Side-chain changes in a minibinder against a TetR family regulator

The target was a TetR family transcriptional regulator from Mycobacteriales: MRSGEGTAVGEGTATPEERIADAVLELLRRKGPKAVTIEAVAAHTGMARTTIYRRYRDRDEMLTAVMEPIAQPSPPAPDATAQQVLTWLAEQSLRSVDGGVGFGGLAALVTDADPAFTGLIRSVLVRHRSTLTDVVRHHITRGLVRADLDVETFLDCIVGAYFAERARSGDIDAGWNERVAQTLLPAFVQP

The starting design was an 87-residue minibinder: NGAEVARIFDKGLRHLFAAFLMYLEAIDIFKEIRRLQRALASAGGRRGARIRAKLRENREDFRFAVREFHENLNRGIELLEEAARRS

Backbone model:
């Protein structure tokens, strides 16, 4: 999904990598995976093709670099409370839905409309989910999170809550992460 | 056979889910169009021109999202009907 406000403010200070990433995501959302080419990114950013090739060997490397941060979110602080971990989980759950590939990219993924693109994105999303699962299991070993938590189902509840909120109200309110965390906390921690 | 019918049914459901995703995309684009229209009401000159360009882009994106919604919905329904005929 495009937002005009962030790009307008930050364009004068955005790094070339950030500008390329914004262009890739915008092209993906507007025109789908096949529209994302080195030439299209160059045209969109105003960069020479050679400037982009200095950073990325080819289209696939460019796409991988743009999508990789989704797979490896920064974990919560080592001393995070259960509520802080859960708030972080809510924040990270949104990235697989919205922040990386947009709804058009997800639609292409679930219908297998472009197998090369879907292979890349599926890999990124699987790794992202695995990272979240690992963080939760770490906090189980800390004694913060109940040992018998069904981690996969719990993560699905968070994603389900997101889609339910979107369907009901058309938006996600400020503070959604904290509200979801507070609501789910009793099911997350040992009583 | 039963396994093939299940695969066709699953593909149909995936297209229905894709239609739902494109519905959400269309809503987000519509909200951005409304925001830009309000911003244009108080803008002129170079800023007004930039807003009009963004409006054109968002209107194109909206039409694309709506088209993708319809295509996925229709494809999903066709597949579900095909699965039903084979069962």
């Amino acid at each position: 999904m495009r937002s005009g406000e962030g790009t307008a403010v930050g364009e004068g200070t955005a790094t070339p990598e950030e500008r390329i990433a914004d262009a890739v995501l915008e092209l993906l959302r507007r025109k789908g995976p096949k529209a994302v080419t080195i030439e299209a990114v160059a045209a969109h950013t105003g960069m020479a093709r050679t400037t982009i090739y200095r950073r990325y060997r080819d289209r696939d490397e460019m796409l991988t670099a743009v999508m990789e941060p989704i797979a490896q979110p920064s974990p919560p602080a080592p001393d995070a409370t259960a509520q802080q971990v859960l708030t972080w989980l809510a924040e990270q759950s949104l990235r697989s839905v919205d922040g990386g590939v947009g709804f058009g990219g997800l639609a292409a993924l679930v219908t297998d409309a472009d197998p090369a693109f879907t292979g890349l994105i599926r890999s990124v999303l699987v790794r992202h989910r695995s990272t979240l699962t690992d963080v939760v299991r770490h906090h189980i070993t800390r004694g913060l999170v109940r040992a018998d938590l069904d981690v996969e189902t719990f993560l699905d509840c968070i994603v389900g809550a997101y889609f339910a909120e979107r369907a009901r109200s058309g938006d996600i309110d400020a503070g959604w992460n904290e509200r979801v965390a507070q609501t789910l906390l009793p099911a997350f921690v040992q009583p | 056979n039963g396994a093939e019918v299940a695969r066709i049914f699953d593909k149909g459901l995936r297209h229905l889910f894709a239609a739902f995703l494109m519905y959400l995309e269309a809503i987000d684009i519509f909200k951005e169009i409304r925001r830009l229209q309000r911003a244009l009401a108080s803008a002129g000159g170079r800023r007004g021109a930039r807003i009009r360009a963004k409006l054109r882009e968002n209107r194109e994106d909206f039409r694309f999202a709506v088209r993708e919604f319809h295509e996925n919905l229709n494809r999903g329904i066709e597949l579900l009907e095909e699965a039903a005929r084979r069962s």

All structures and binding outcomes here were computed from models, not measured.

The binder's first helix lay across a largely nonpolar target patch formed by Phe103, Gly104, Leu106, Ala107, Val110, Thr111 and Phe163. Along that helix, binder Asp28 and Lys31 made salt bridges with target Arg166 and Asp171, respectively. The second helix reached target Arg30 through Asp61 and Phe64. Each step began from the best design so far and was compared with it.

1. H15F/R46A replaced binder His15, which rested against target Thr111, and Arg46, which had no lasting target contact. In a word, the predicted effect was neutral. Phe15 met Thr111 as the histidine had, suggesting that either ring served, while binder Arg14 left target Val110. The starting design was kept.

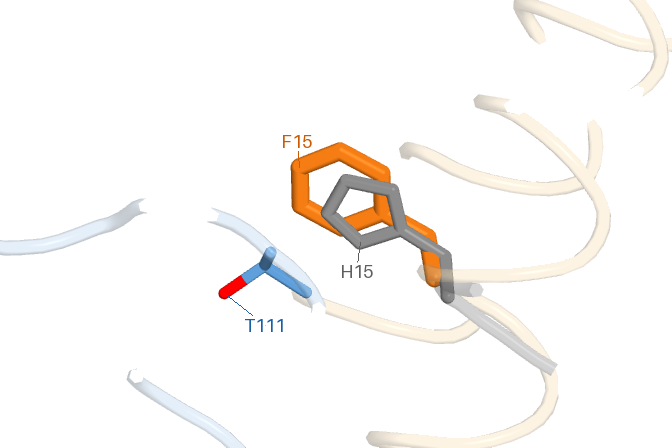
H15F beside target Thr111, with the old side chain in gray, the new one in orange and the target in blue. The close-ups each come from a single predicted structure, whose polar contacts are dashed; only those that persist from model to model count as bonds in the text.

2. M22W changed a first-helix methionine that touched target Gly104 and Ala107. It deserved a look because it greatly improved predicted binding, and it was carried forward. Trp22 kept both contacts and added target Arg30 and Lys31, whose long side chains probably suited its broad ring. Binder Glu25 and Ile29 also engaged Arg30, although binder Leu24 lost its backbone hydrogen bond to target Arg166.

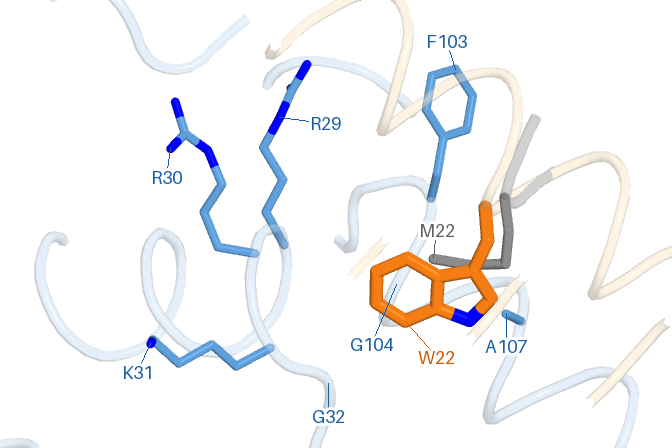
M22W among target Arg30, Lys31, Gly104 and Ala107.

3. E25N/A39E replaced binder Glu25, which paired with target Arg30 and touched Phe103, and Ala39, which made no steady contact. For this variant, modelled binding improved greatly, and both mutations were kept. Asn25 still touched Phe103 and hydrogen-bonded to the backbone of target Arg29, while binder Lys31 lost its salt bridge. Since Glu39 stayed off the target, the new hydrogen bond was the likelier cause, though the mutations were not tested separately.

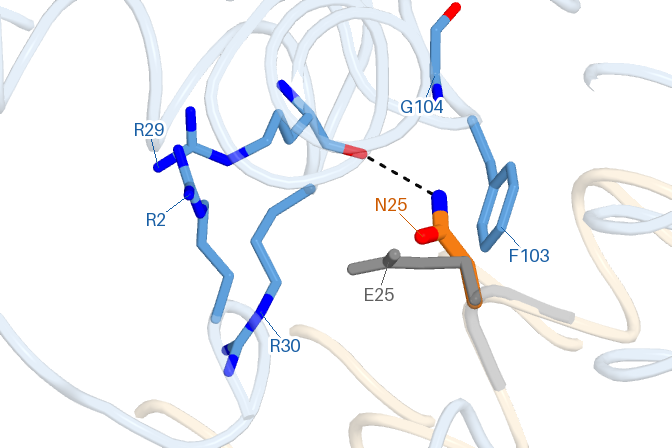
E25N with target Arg29, Arg30, Phe103 and Gly104.

4. W22N exchanged the binder ring that spanned target Arg30, Lys31, Gly104 and Ala107 for a small amide. This binder was a far weaker predicted hit than the best design so far. Asn22 only grazed Ala107, and binder Arg14, Leu21 and Leu24 each lost some packing. A new hydrogen bond from binder Asn25 to the Arg30 backbone apparently could not replace the ring's surface.

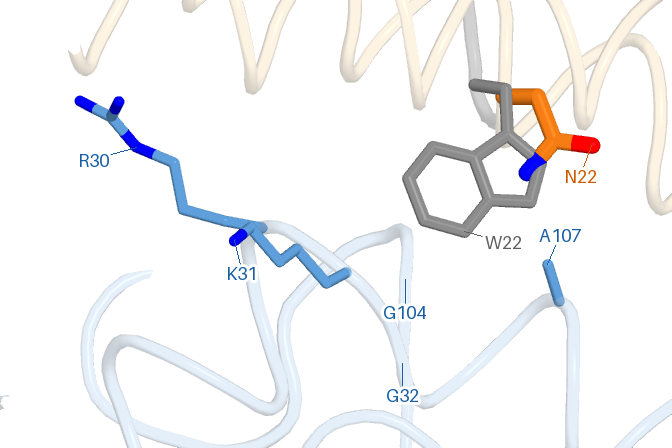
W22N with target Arg30, Lys31, Gly104 and Ala107.

5. A18I/F64H altered binder Ala18, which sat against target Ala107, and Phe64, which by then leaned on target Lys31. Put briefly, the prediction was far worse. The binder could not be placed on the target with confidence, so there were no contacts to interpret. Crowding by isoleucine was plausible, but either mutation could have been responsible.

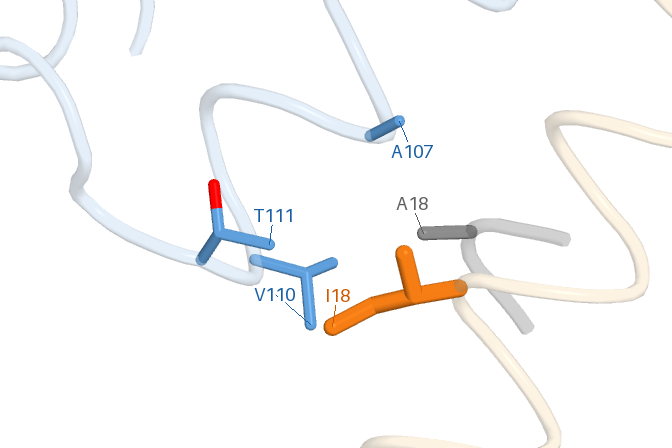
A18I with target Ala107, Val110 and Thr111.

6. L21E replaced the binder leucine nestled among target Phe103, Leu106, Ala107 and Phe163. It was instructive because it severely impaired computed binding. Glu21 kept the other partners but lost Phe163, and binder Arg14 and Asp61 lost packing too. The likely cost was burying a charged carboxylate among nonpolar side chains.

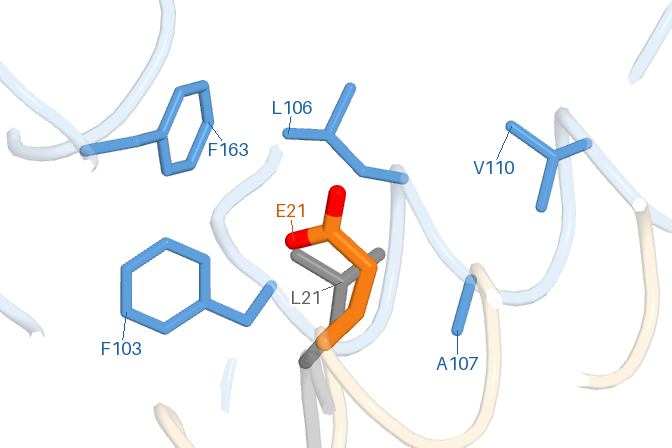
L21E among target Phe103, Leu106, Ala107 and Phe163.

7. H15Y/N25V changed binder His15, next to target Thr111, and Asn25, which bonded to the target Arg29 backbone and touched Phe103. For this variant, predicted binding deteriorated. Tyr15 stayed on Thr111, Val25 lay against target Arg30 and Phe103, and binder Lys31 regained its salt bridge. Valine's side chain cannot form a hydrogen bond, a loss that probably outweighed those gains.

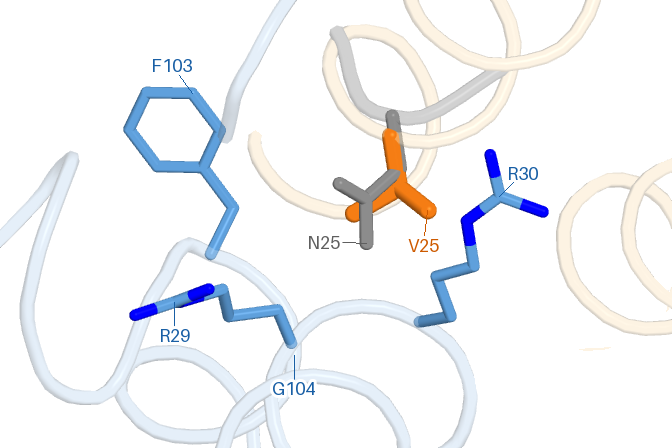
N25V with target Arg29, Arg30 and Phe103.

8. N25T/I27T replaced the same asparagine along with binder Ile27, which brushed target Gly170. The result was a weaker modelled hit than the best design so far. Thr25 only skimmed target Arg29, Arg30, Phe103 and Gly104, and Thr27 had no stable contact. Threonine's hydroxyl perhaps lacked the reach of the amide, although I27T may also have contributed.

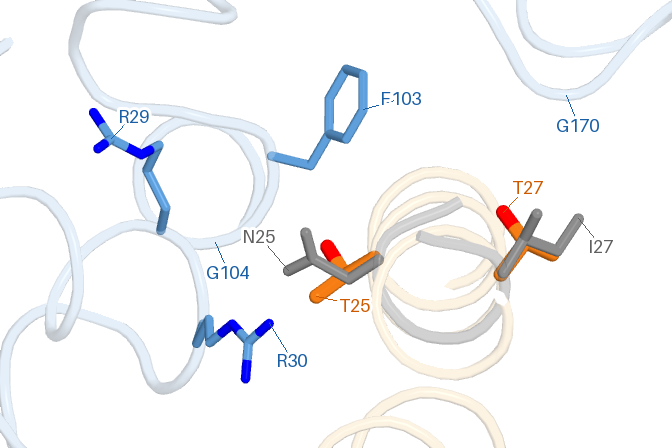
N25T/I27T with target Arg29, Arg30, Phe103, Gly104 and Gly170.

9. H15Y/E68K changed the binder histidine on target Thr111 and a second-helix glutamate with no regular target partner. The predicted effect, in a word, was neutral, and neither mutation was kept. Tyr15 again touched Thr111, and Lys68 found no partner. This tolerance of tyrosine pointed to N25V as the likely source of the loss in step 7.

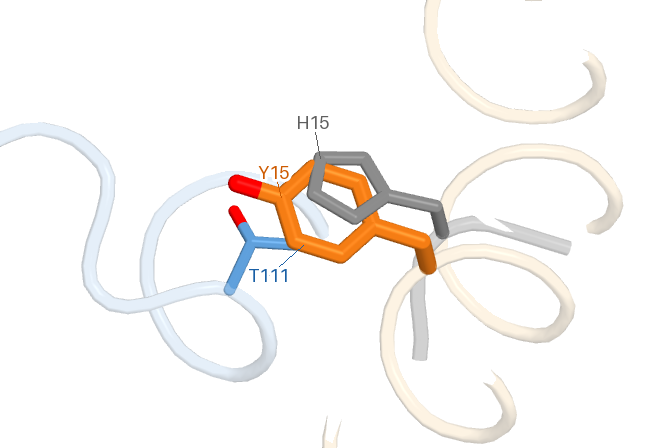
H15Y beside target Thr111.

10. W22S/N58E replaced binder Trp22, which covered target Arg30, Lys31, Gly104 and Ala107, and second-helix Asn58, which hydrogen-bonded to Arg30. The pair merited attention because it sharply weakened predicted binding. Glu58 formed a salt bridge with Arg30, but Ser22 held no steady contact. Read alongside step 4, this suggested that losing the ring was the main cost.

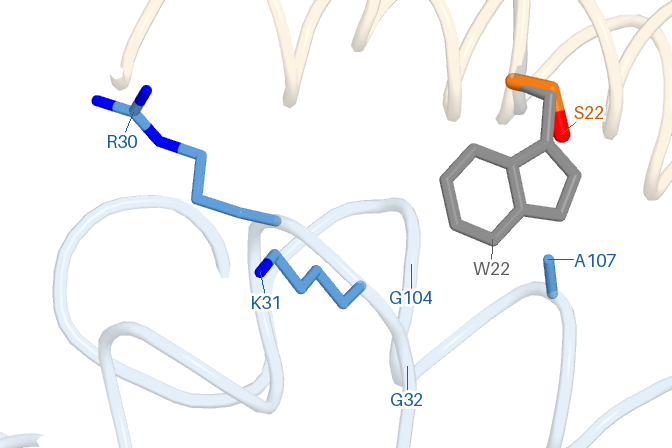
W22S with target Arg30, Lys31, Gly104 and Ala107.

11. A18L/F64L put leucine in place of binder Ala18, on target Ala107, and binder Phe64, on target Lys31. For this variant, computed binding deteriorated greatly. As in step 5, no reliable bound arrangement emerged, and because the same positions changed together, their effects could not be separated.

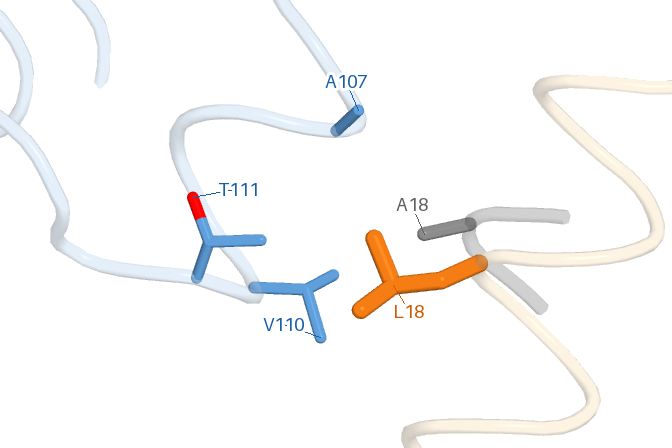
A18L with target Ala107, Val110 and Thr111.

12. A18V changed only the binder alanine facing target Ala107. This binder was a far weaker predicted hit than the best design so far. Val18 touched target Ala107, Val110 and Thr111, and binder Lys31 recovered its salt bridge, so the contacts alone did not explain the loss. The helices probably approached too closely to accommodate more than a methyl group, which would also fit steps 5 and 11.

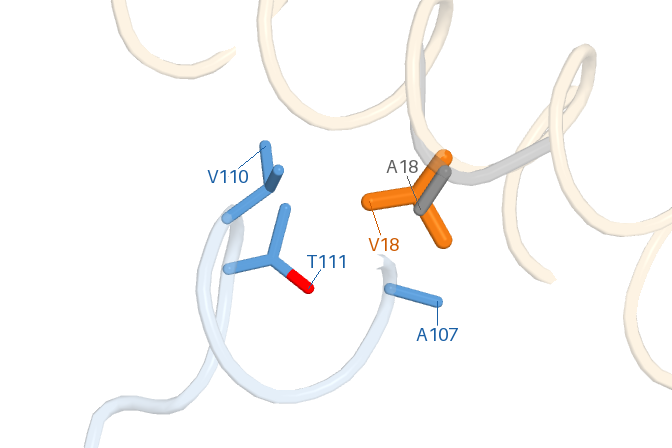
A18V with target Ala107, Val110 and Thr111.

13. L24A/N72S shortened binder Leu24, which lay against target Phe103, Phe163 and Arg166, and Asn72, which lightly touched target Thr111. In a word, the prediction was worse. Ala24 reached only Phe103, Ser72 made no lasting contact, and binder Leu21 lost Phe163. Poorer coverage of that aromatic ring seemed a likelier cause than N72S, though neither mutation was isolated.

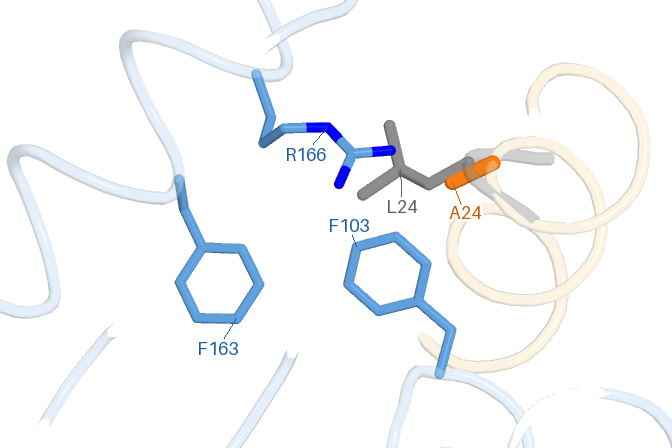
L24A with target Phe103, Phe163 and Arg166.

14. K31N replaced the binder lysine that hydrogen-bonded to the backbone of Gly170 in a target loop. It was worth noting because it hardly moved predicted binding, and it was not kept. Asn31 merely grazed Gly170. The lost bond probably contributed little, perhaps because water could satisfy the same groups.

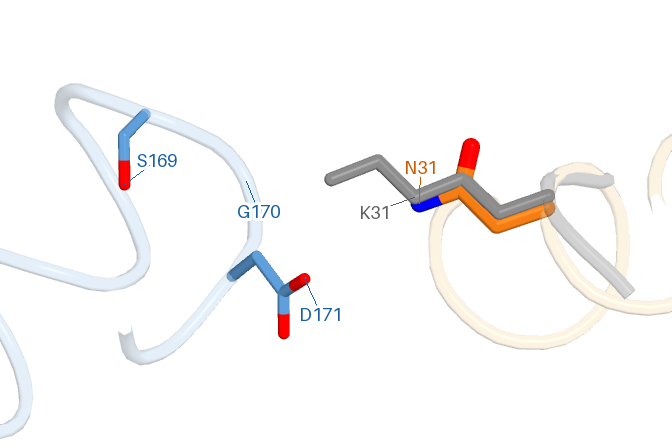
Binder K31N near target Ser169, Gly170 and Asp171.

15. L21M/N25I changed binder Leu21, set against target Phe103, Leu106, Ala107 and Phe163, and binder Asn25, bonded to the target Arg29 backbone. For this variant, binding was expected to decline. Met21 lost Phe163 while keeping the other partners, and Ile25 touched Phe103 without the hydrogen bond. Both losses echoed earlier steps, and either could have explained the result.

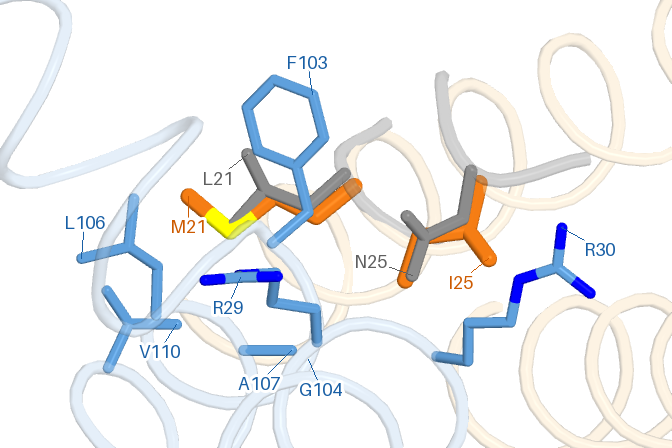
L21M/N25I with target Arg29, Arg30, Phe103, Leu106 and Ala107.

16. R14K replaced the binder arginine that rested on target Val110 and hydrogen-bonded to its backbone. The predicted hit was comparable to the best design so far, which was retained. Lys14 kept the packing without the hydrogen bond, suggesting that this bond was dispensable.

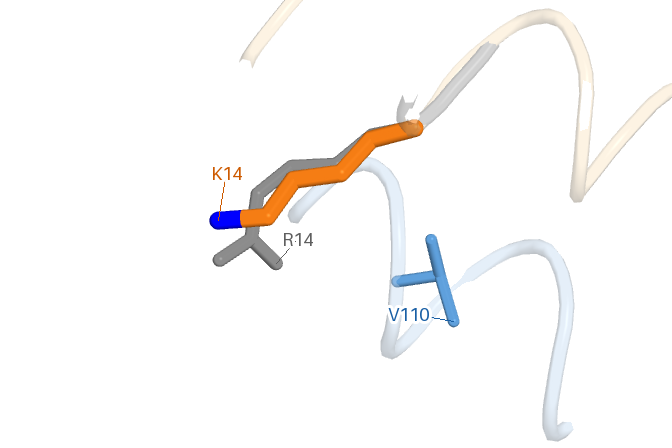
R14K beside target Val110.

The best design overall came from step 3, carried M22W/E25N/A39E, and was predicted to bind far better than the start, with a confidently modelled interface: NGAEVARIFDKGLRHLFAAFLWYLNAIDIFKEIRRLQRELASAGGRRGARIRAKLRENREDFRFAVREFHENLNRGIELLEEAARRS

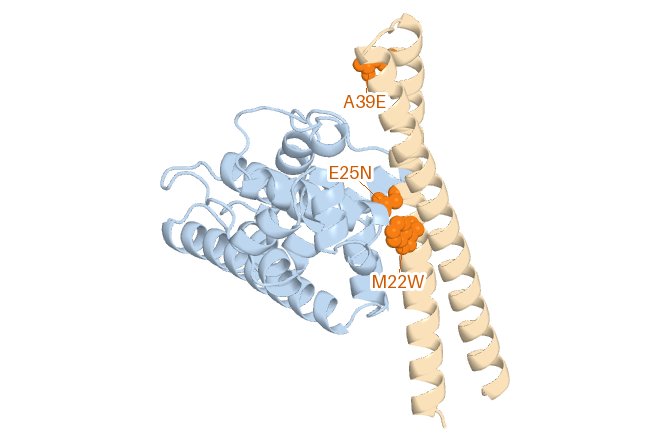
The final complex, with the target in pale blue, the binder in pale orange and the side chains that differ from the start as orange spheres.

Taken together, the predictions favored a binder whose first helix matched the target in side-chain size as well as chemistry. The clearest preferences, each supported by a single mutation, were a small alanine at position 18 against target Ala107, a nonpolar leucine at 21 reaching target Phe163, and a broad tryptophan at 22 spanning from target Arg30 and Lys31 to Gly104 and Ala107. Paired mutations also pointed to leucine at 24, covering the target's phenylalanines, and asparagine at 25, offering its amide to the target Arg29 backbone.

Other binder positions were more forgiving: 14 accepted lysine, 15 appeared to accept other aromatic rings, and 31 accepted asparagine. The salt bridges of binder Asp28 and Asp61 and the packing of Phe64 were present in the final model, but their individual worth was not tested. The predictions argued against adding bulk at 18, placing a negative charge at 21, shrinking 22 or 24, and trading the amide at 25 for valine, threonine or isoleucine.